Researcher: The target is large ribosomal subunit protein uL14.

Target sequence: MIQRQTYLNVADNSGAKKVQVIGIPYAPRKYATLRDVVTVTVKEALPQGNAKKGKIYRAIIVRTAKEVRRPDGSYIKFDDNACVLLNQYGEPLGTRVLGPIAREVRNKGFTKIASLAPEVV

Starting nanobody, numbered sequentially along the chain: QVQLQESGGGLVQPGGSLRLSCAASGFTDFIAEGSWVRQAPGEGREWVSRIIYFTGSTYYADSVKGRFTIARDNVKNTLYLLMDSLKSDDTAVYYCARLTLNLATEGRTRYWGQGTQVTVSS

The predicted pose of the binder on its target:
């Protein structure tokens, strides 16, 4: 269950490795799930990457460890909680997405992210 | 020091086309929206179009739907307004605007350009 203070893996090549959720701006509810946008701060990053430790970004949730129910009654879950960082224009900060992402992410604003992923499940 | 500078205005005959550009510089915050408004002589400002950067969704005033297109080029940090089928009542000064969001404070700030004149006359 993803909420404020939750740590997320970064599923892109932006240079960030771990982030912490500091806000969930589009929901009065406490929790975020697949395709939700959150505000994060970078806790671990490669020194040479575009994403910098201590900086604040918007990120989109692409994997959750908790099951998400689909309209057909099936469920999807992953081994981790992961996100993709966004630049100031709302586009992926990196050029690649690492590992599988949930197909719930594939929508009008998220099709660029899905196209960079090796697998959409 | 953030700046927005419009260009591309001018004199055009009815039925003609223009492309307005709005070059941005100095912006480091998240960009929530881009927009165009216009002001005809002796009138208040009228919103024309906006684009939501995160989704790419575009919106238009009824008076310009089907004739105007808002677009962006993030590499050039430029917002466009493509105007087709221009009419005399489109004559106005056109201003671009950008709404930013500070992710740490959640503060929102709207910035304006200086305007470019569009004149449509027969």
């Amino acid at each position: 269950m993803i909420q404020r203070q939750t740590y997320l893996n970064v599923a892109d090549n932006s240079g960030a490795k771990k982030v912490q959720v500091i806000g969930i701006p589009y929901a009065p509810r406490k929790y975020a799930t697949l395709r939700d946008v959150v505000t994060v701060t970078v806790k671990e990053a490669l020194p040479q990457g575009n994403a910098k430790k201590g900086k604040i970004y918007r990120a989109i949730i692409v994997r959750t460890a908790k099951e998400v129910r689909r309209p057909d009654g099936s469920y999807i879950k992953f081994d981790d909680n992961a996100c993709v960082l966004l630049n100031q224009y709302g586009e992926p900060l990196g050029t690649r997405v690492l590992g599988p992402i949930a197909r719930e992410v594939r929508n009008k604003g998220f099709t660029k992210i899905a196209s960079l992923a090796p697998e959409v499940v | 020091q953030v700046q927005l500078q419009e260009s591309g205005g001018g004199l055009v005959q009815p039925g003609g086309s223009l492309r307005l550009s709005c070059a941005a510089s100095g912006f480091t915050d998240f960009i929530a929206e881009g927009s165009w408004v216009r002001q005809a002589p002796g009138e208040g400002r009228e919103w024309v179009s906006r684009i939501i950067y995160f989704t790419g969704s575009t919106y238009y005033a009824d008076s310009v739907k089907g004739r105007f297109t808002i677009a962006r080029d993030n590499v050039k940090n430029t917002l466009y307004l493509l105007m087709d089928s221009l009419k005399s009542d489109d004559t106005a000064v056109y201003y671009c605007a950008r709404l930013t969001l500070n992710l740490a404070t959640e503060g929102r700030t709207r910035y304006w350009g200086q305007g470019t004149q569009v004149t449509v006359s027969s």

Modeller: Every structure and binding effect discussed here is inferred by computation, not measured.

Researcher: What does F30T do in the binder's CDR1?

Modeller: Phe30 rests against the target's Arg58, Gln88 and Gly90. The mutation is strongly disfavored by the calculation, so the starting design remains the parent. No reliable pose emerges with threonine, whose short, polar side chain probably cannot cover the surface that the ring does.

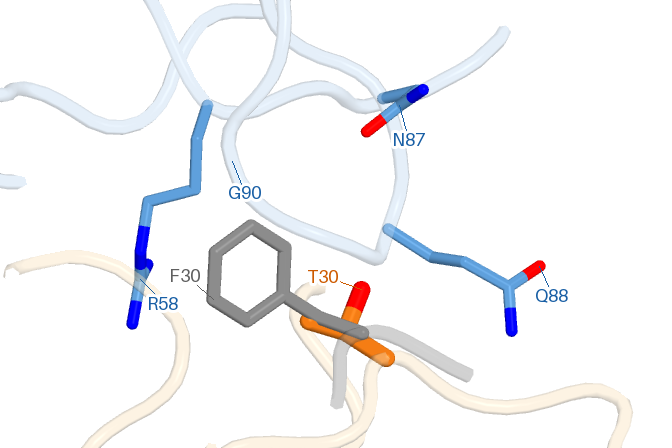
F30T with target Arg58, Asn87, Gln88 and Gly90, showing the old side chain in gray, the new one in orange and target residues in blue. The close-ups each come from a single predicted structure, whose polar contacts are dashed; the text goes by what most predictions agree on, which may be fewer bonds.

Researcher: And R110L, in CDR3?

Modeller: Arg110 has no consistent contact with the target. The modelled interaction gets stronger, and this design becomes the parent. Leucine makes no lasting contact either, so the contacts do not explain the gain. An indirect effect of removing a positive charge is one possibility.

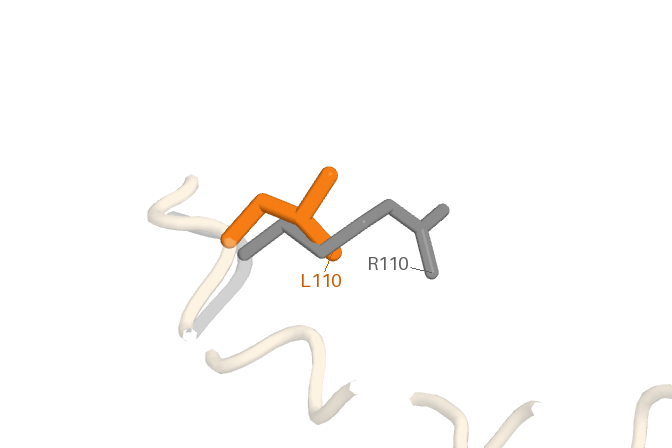
R110L, with no target residue near enough to draw.

Researcher: How does L101E fare in the same loop?

Modeller: Leu101 only grazes the target's Arg58. Predicted binding is essentially unchanged, and the parent keeps leucine. Glutamate does form a salt bridge with Arg58, but the attraction may be offset by the cost of taking both charges partly out of water.

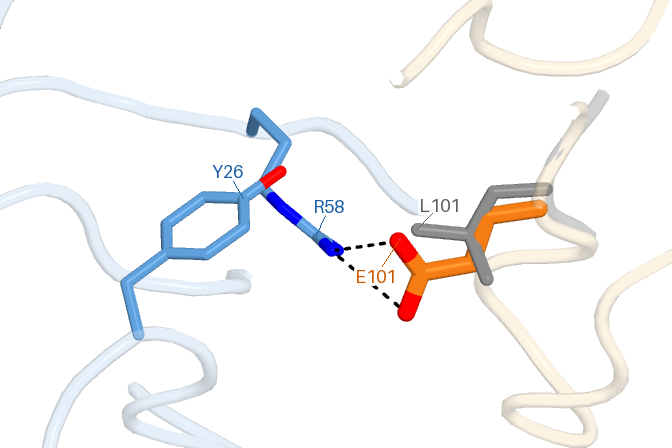
L101E with target Tyr26 and Arg58.

Researcher: What about L103W?

Modeller: Leu103, also in CDR3, lies against Ile56, Tyr57 and Arg58 on a target strand. Tryptophan is predicted to weaken binding greatly and is not kept. The binder can no longer be placed with confidence, which suggests that the double ring is too bulky for the space leucine occupies.

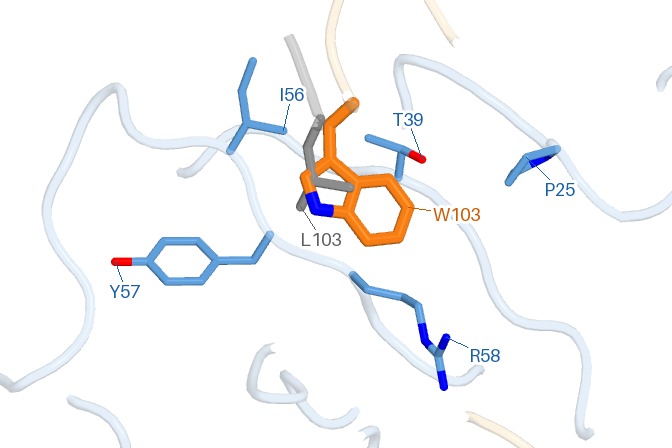
L103W with target Pro25, Thr39, Ile56, Tyr57 and Arg58.

Researcher: And its neighbor, with A104Y?

Modeller: Ala104 lightly brushes the target's Ile56. The modelled interaction gets much weaker, so alanine stays. There is no trustworthy pose to inspect, but a large aromatic side chain may not fit where the loop passes the target strand.

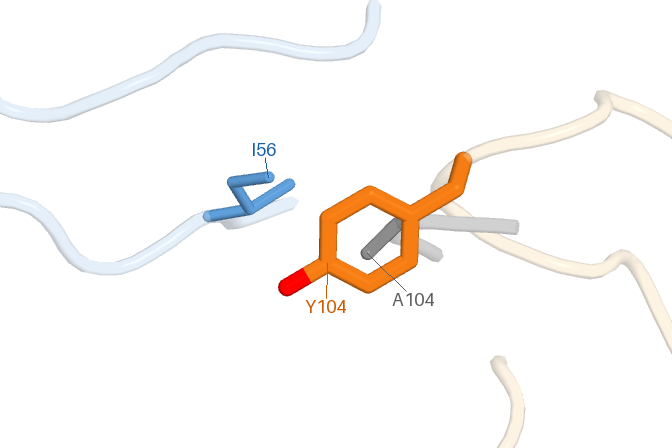
A104Y with target Ile56.

Researcher: What happens with A32L in CDR1?

Modeller: Ala32 does not steadily touch the target. The calculation favors the mutation, which joins R110L in the parent. Leu32 has no steady target contact either, although the binder's Phe54 now reaches the target's Gly90. The larger side chain may adjust how the binding loops sit, but it is unclear whether the added contact contributes.

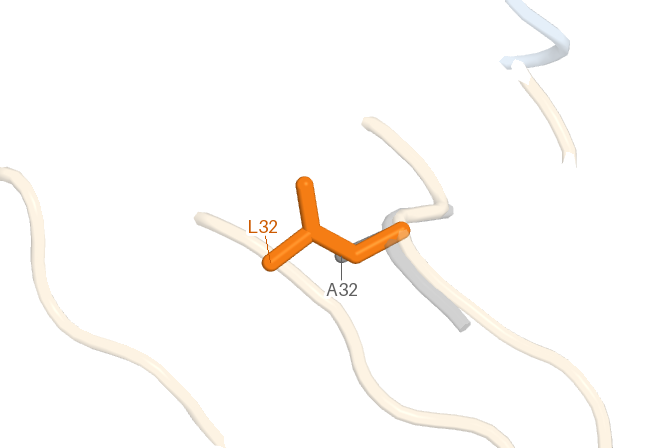
A32L, with no target residue within drawing range.

Researcher: Back at binder position 30, how does F30Q compare?

Modeller: In this parent, Phe30 lies across the target's Arg58, Asn87, Gln88 and Gly90. Predicted binding weakens sharply, and phenylalanine is retained. Glutamine hydrogen-bonds to the backbone of Asn87 and Gln88 and leans on Gln88, but no longer reaches Arg58 or Gly90. The binder's Phe54 also loses the target's Leu86. New hydrogen bonds apparently cannot repay the loss of a broad aromatic surface.

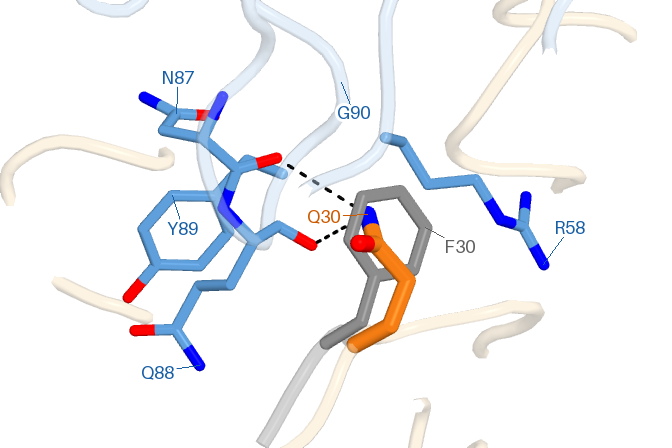
F30Q with target Arg58, Asn87, Gln88, Tyr89 and Gly90.

Researcher: What does F27P do?

Modeller: Phe27, in CDR1, forms a backbone hydrogen bond to the target's Gln88. The design is heavily disfavored by the calculation and is set aside. Pro27 has no stable target contact, and the backbone bond from the binder's Asp29 to Gln88 disappears too. Proline restricts the backbone and removes the aromatic ring, and either change could reshape the loop.

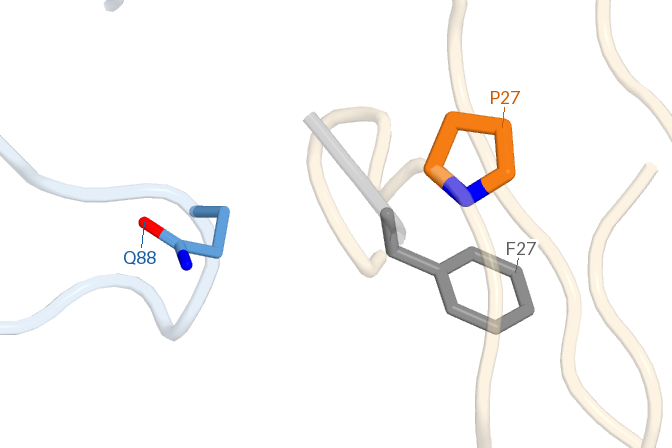
F27P with target Gln88.

Researcher: And R98W, at the base of CDR3?

Modeller: Arg98 makes no persistent contact with the target. The modelled interaction becomes far weaker, so the parent stands. Tryptophan gains no steady contact, while CDR1 loses much of its hold on the target's Gln88: the backbone bonds from Phe27 and Asp29 go, as does packing by Ile31. Arg98 may therefore support CDR1 from within the nanobody.

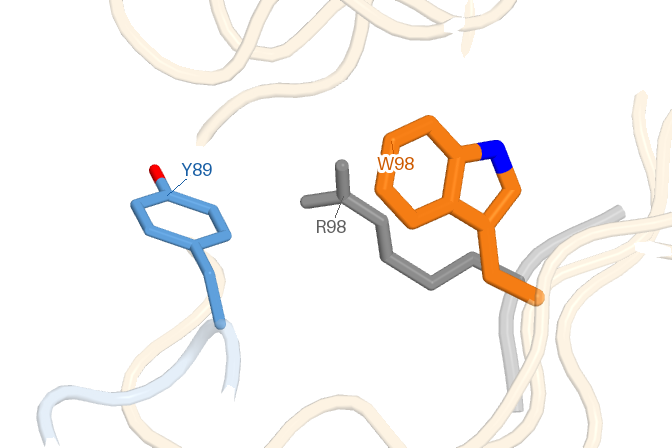
R98W with target Tyr89.

Researcher: How does L103Q come out?

Modeller: The binder's Leu103 covers the target's Ile56, Tyr57 and Arg58. Glutamine is predicted to weaken binding substantially and is dropped. It trades that packing for a hydrogen bond to the Ile56 backbone, and the binder's Ile31 stops packing against the target's Gln88. Taken with tryptophan, this suggests that the site suits a nonpolar side chain of moderate size.

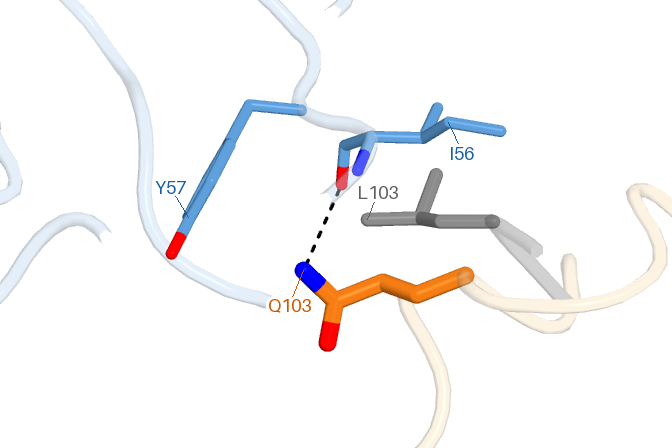
L103Q with target Ile56 and Tyr57, the old binder superimposed on the new pose.

Researcher: What about F27T in CDR1?

Modeller: The parent's Phe27 has its backbone bond to the target's Gln88. The modelled interaction gets weaker, and phenylalanine stays. Threonine loses that bond, and the one from the binder's Asp29 goes with it. Since threonine and proline lose the same bonds, proline's unusual backbone is unlikely to be the whole explanation. The phenyl ring probably helps hold the loop in position.

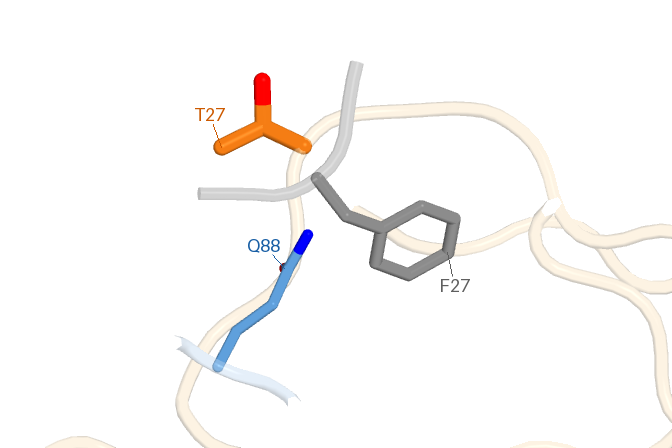
F27T with target Gln88.

Researcher: And F30L?

Modeller: The binder's Phe30 spans the target's Arg58 and the loop residues Asn87, Gln88 and Gly90. The calculation strongly disfavors leucine, leaving the parent as it is. No dependable pose results. Alongside threonine and glutamine, this implies that being hydrophobic is not enough here, and that the ring's size and flat shape matter.

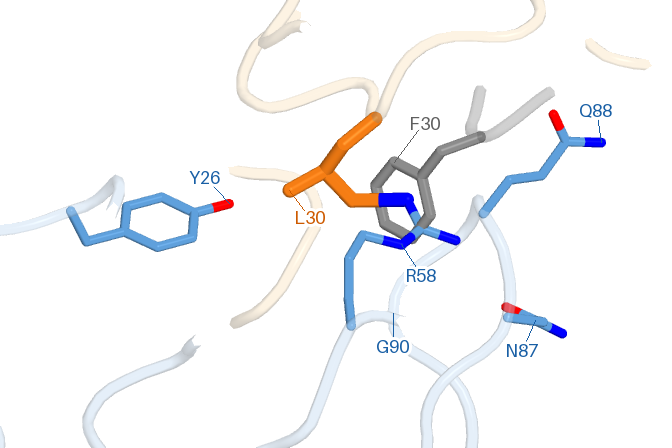
F30L with target Tyr26, Arg58, Asn87, Gln88 and Gly90.

Researcher: What is the effect of E106G in CDR3?

Modeller: Glu106 has no regular partner on the target. The mutation is predicted to weaken binding and is not carried forward. Glycine has no partner either, so the contacts offer no explanation. It may make the loop more flexible and costlier to hold in its bound shape.

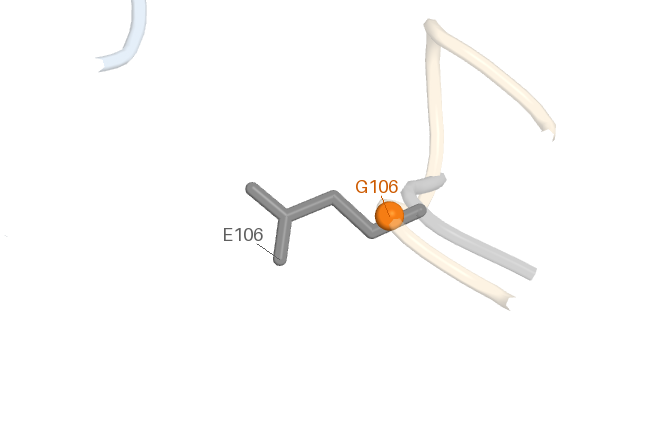
E106G, with no target residue close enough to show.

Researcher: How does D29T fare in CDR1?

Modeller: Asp29 makes a backbone hydrogen bond to the target's Gln88. The modelled interaction weakens greatly, so aspartate is kept. Threonine only skims Gln88, which also loses its bond to the binder's Phe27 and its packing with Ile31. Farther off, the binder's Asn74 stops packing against the target's Glu91, while its Thr55 gains contact with the target's Phe110. Such scattered changes suggest that aspartate helps set the shape of CDR1, and with it the seating of the nanobody.

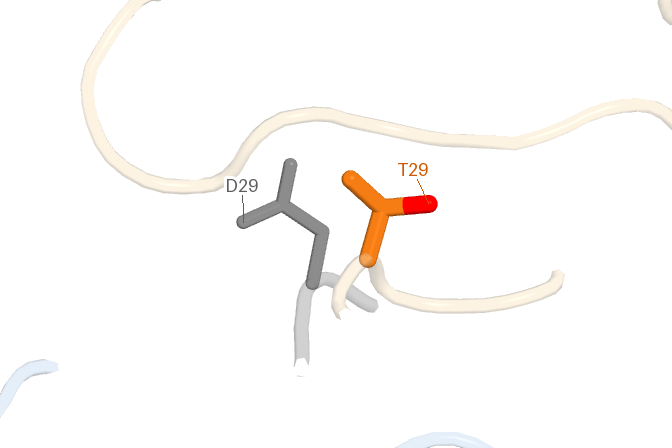
D29T, with no target residue near enough to appear.

Researcher: What about F54L in CDR2?

Modeller: Phe54 sits against the target's Val37, Leu86, Gly90 and Phe110. Leucine is predicted to strengthen binding, and it joins R110L and A32L in the parent. It keeps only the contacts with Val37 and Phe110, so the gain does not come from touching more residues. A smaller aliphatic side chain may settle against this hydrophobic patch with less strain.

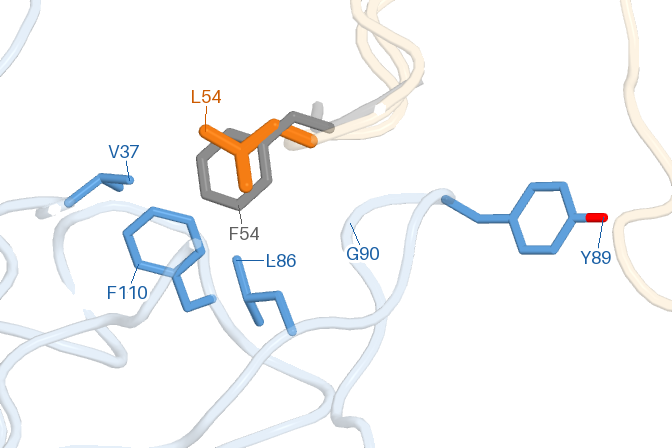
F54L with target Val37, Leu86, Tyr89, Gly90 and Phe110.

Researcher: And G107R in CDR3?

Modeller: Gly107 lacks any sustained contact with the target. The calculation has no clear preference between the designs, and the parent keeps glycine. Arginine finds no steady partner either, and may simply point into solvent.

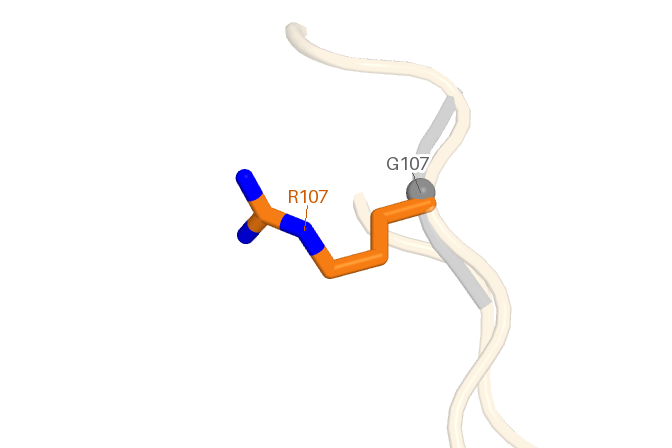
G107R, with no target residue close enough to include.

Researcher: What does Y53R do in CDR2?

Modeller: Tyr53 rests on the target's Tyr89. Arginine is strongly disfavored by the calculation and is not adopted. The pose becomes uncertain, so new contacts cannot be assigned. A flexible, charged side chain is probably a poor substitute for one aromatic ring lying against another.

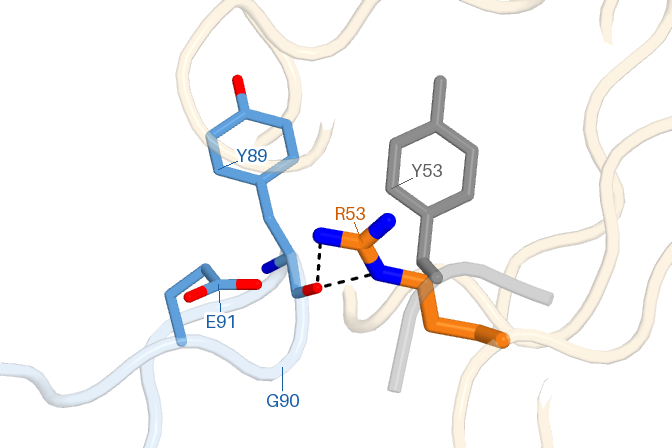
Y53R with target Tyr89, Gly90 and Glu91.

Researcher: Which design ranks highest overall?

Modeller: The one carrying A32L, F54L and R110L. Its predicted binding is much stronger than that of the starting design, and its interface is modelled with confidence.

Its sequence is: QVQLQESGGGLVQPGGSLRLSCAASGFTDFILEGSWVRQAPGEGREWVSRIIYLTGSTYYADSVKGRFTIARDNVKNTLYLLMDSLKSDDTAVYYCARLTLNLATEGRTLYWGQGTQVTVSS

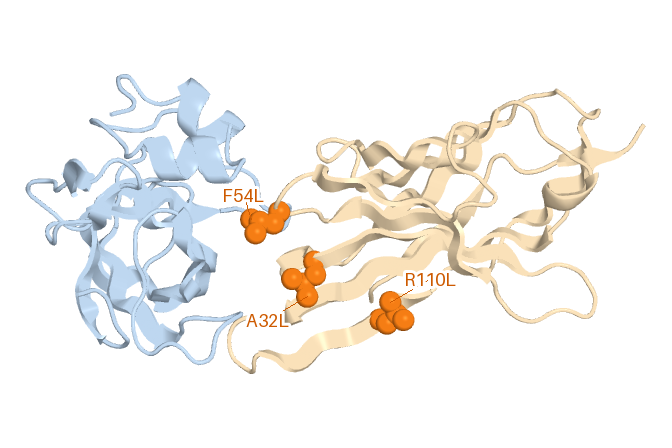
The whole final complex, with the target in pale blue, the binder in pale orange and the side chains that differ from the start as orange spheres.

Researcher: So what does this target want from a binder?

Modeller: The predictions favor a close hold on the target loop around Gln88 and Tyr89. The binder's Phe27, Asp29 and Ile31 make backbone hydrogen bonds to Gln88, and its Ile31 and Tyr53 lie against Tyr89. Framework residues Asn74 and Asn77 also touch Tyr89 and hydrogen-bond to the target's Glu91 and Tyr89 respectively, though neither is varied here.

Among the binder side chains compared, the calculation prefers aromatic rings at 30 and 53, leucine at 103 against the target strand from Ile56 to Arg58, and leucine at 54 against the target's Val37 and Phe110. It also favors the binder's Phe27, Asp29 and Arg98, probably for shaping CDR1, and its Leu32, Glu106 and Leu110, for reasons the contacts leave open.

The predictions argue against large aromatics at binder positions 103 and 104, against trading packing for hydrogen bonds at 30 or 103, and against assuming that a residue without target contacts is free to change. An added salt bridge, as at binder position 101, need not improve predicted binding.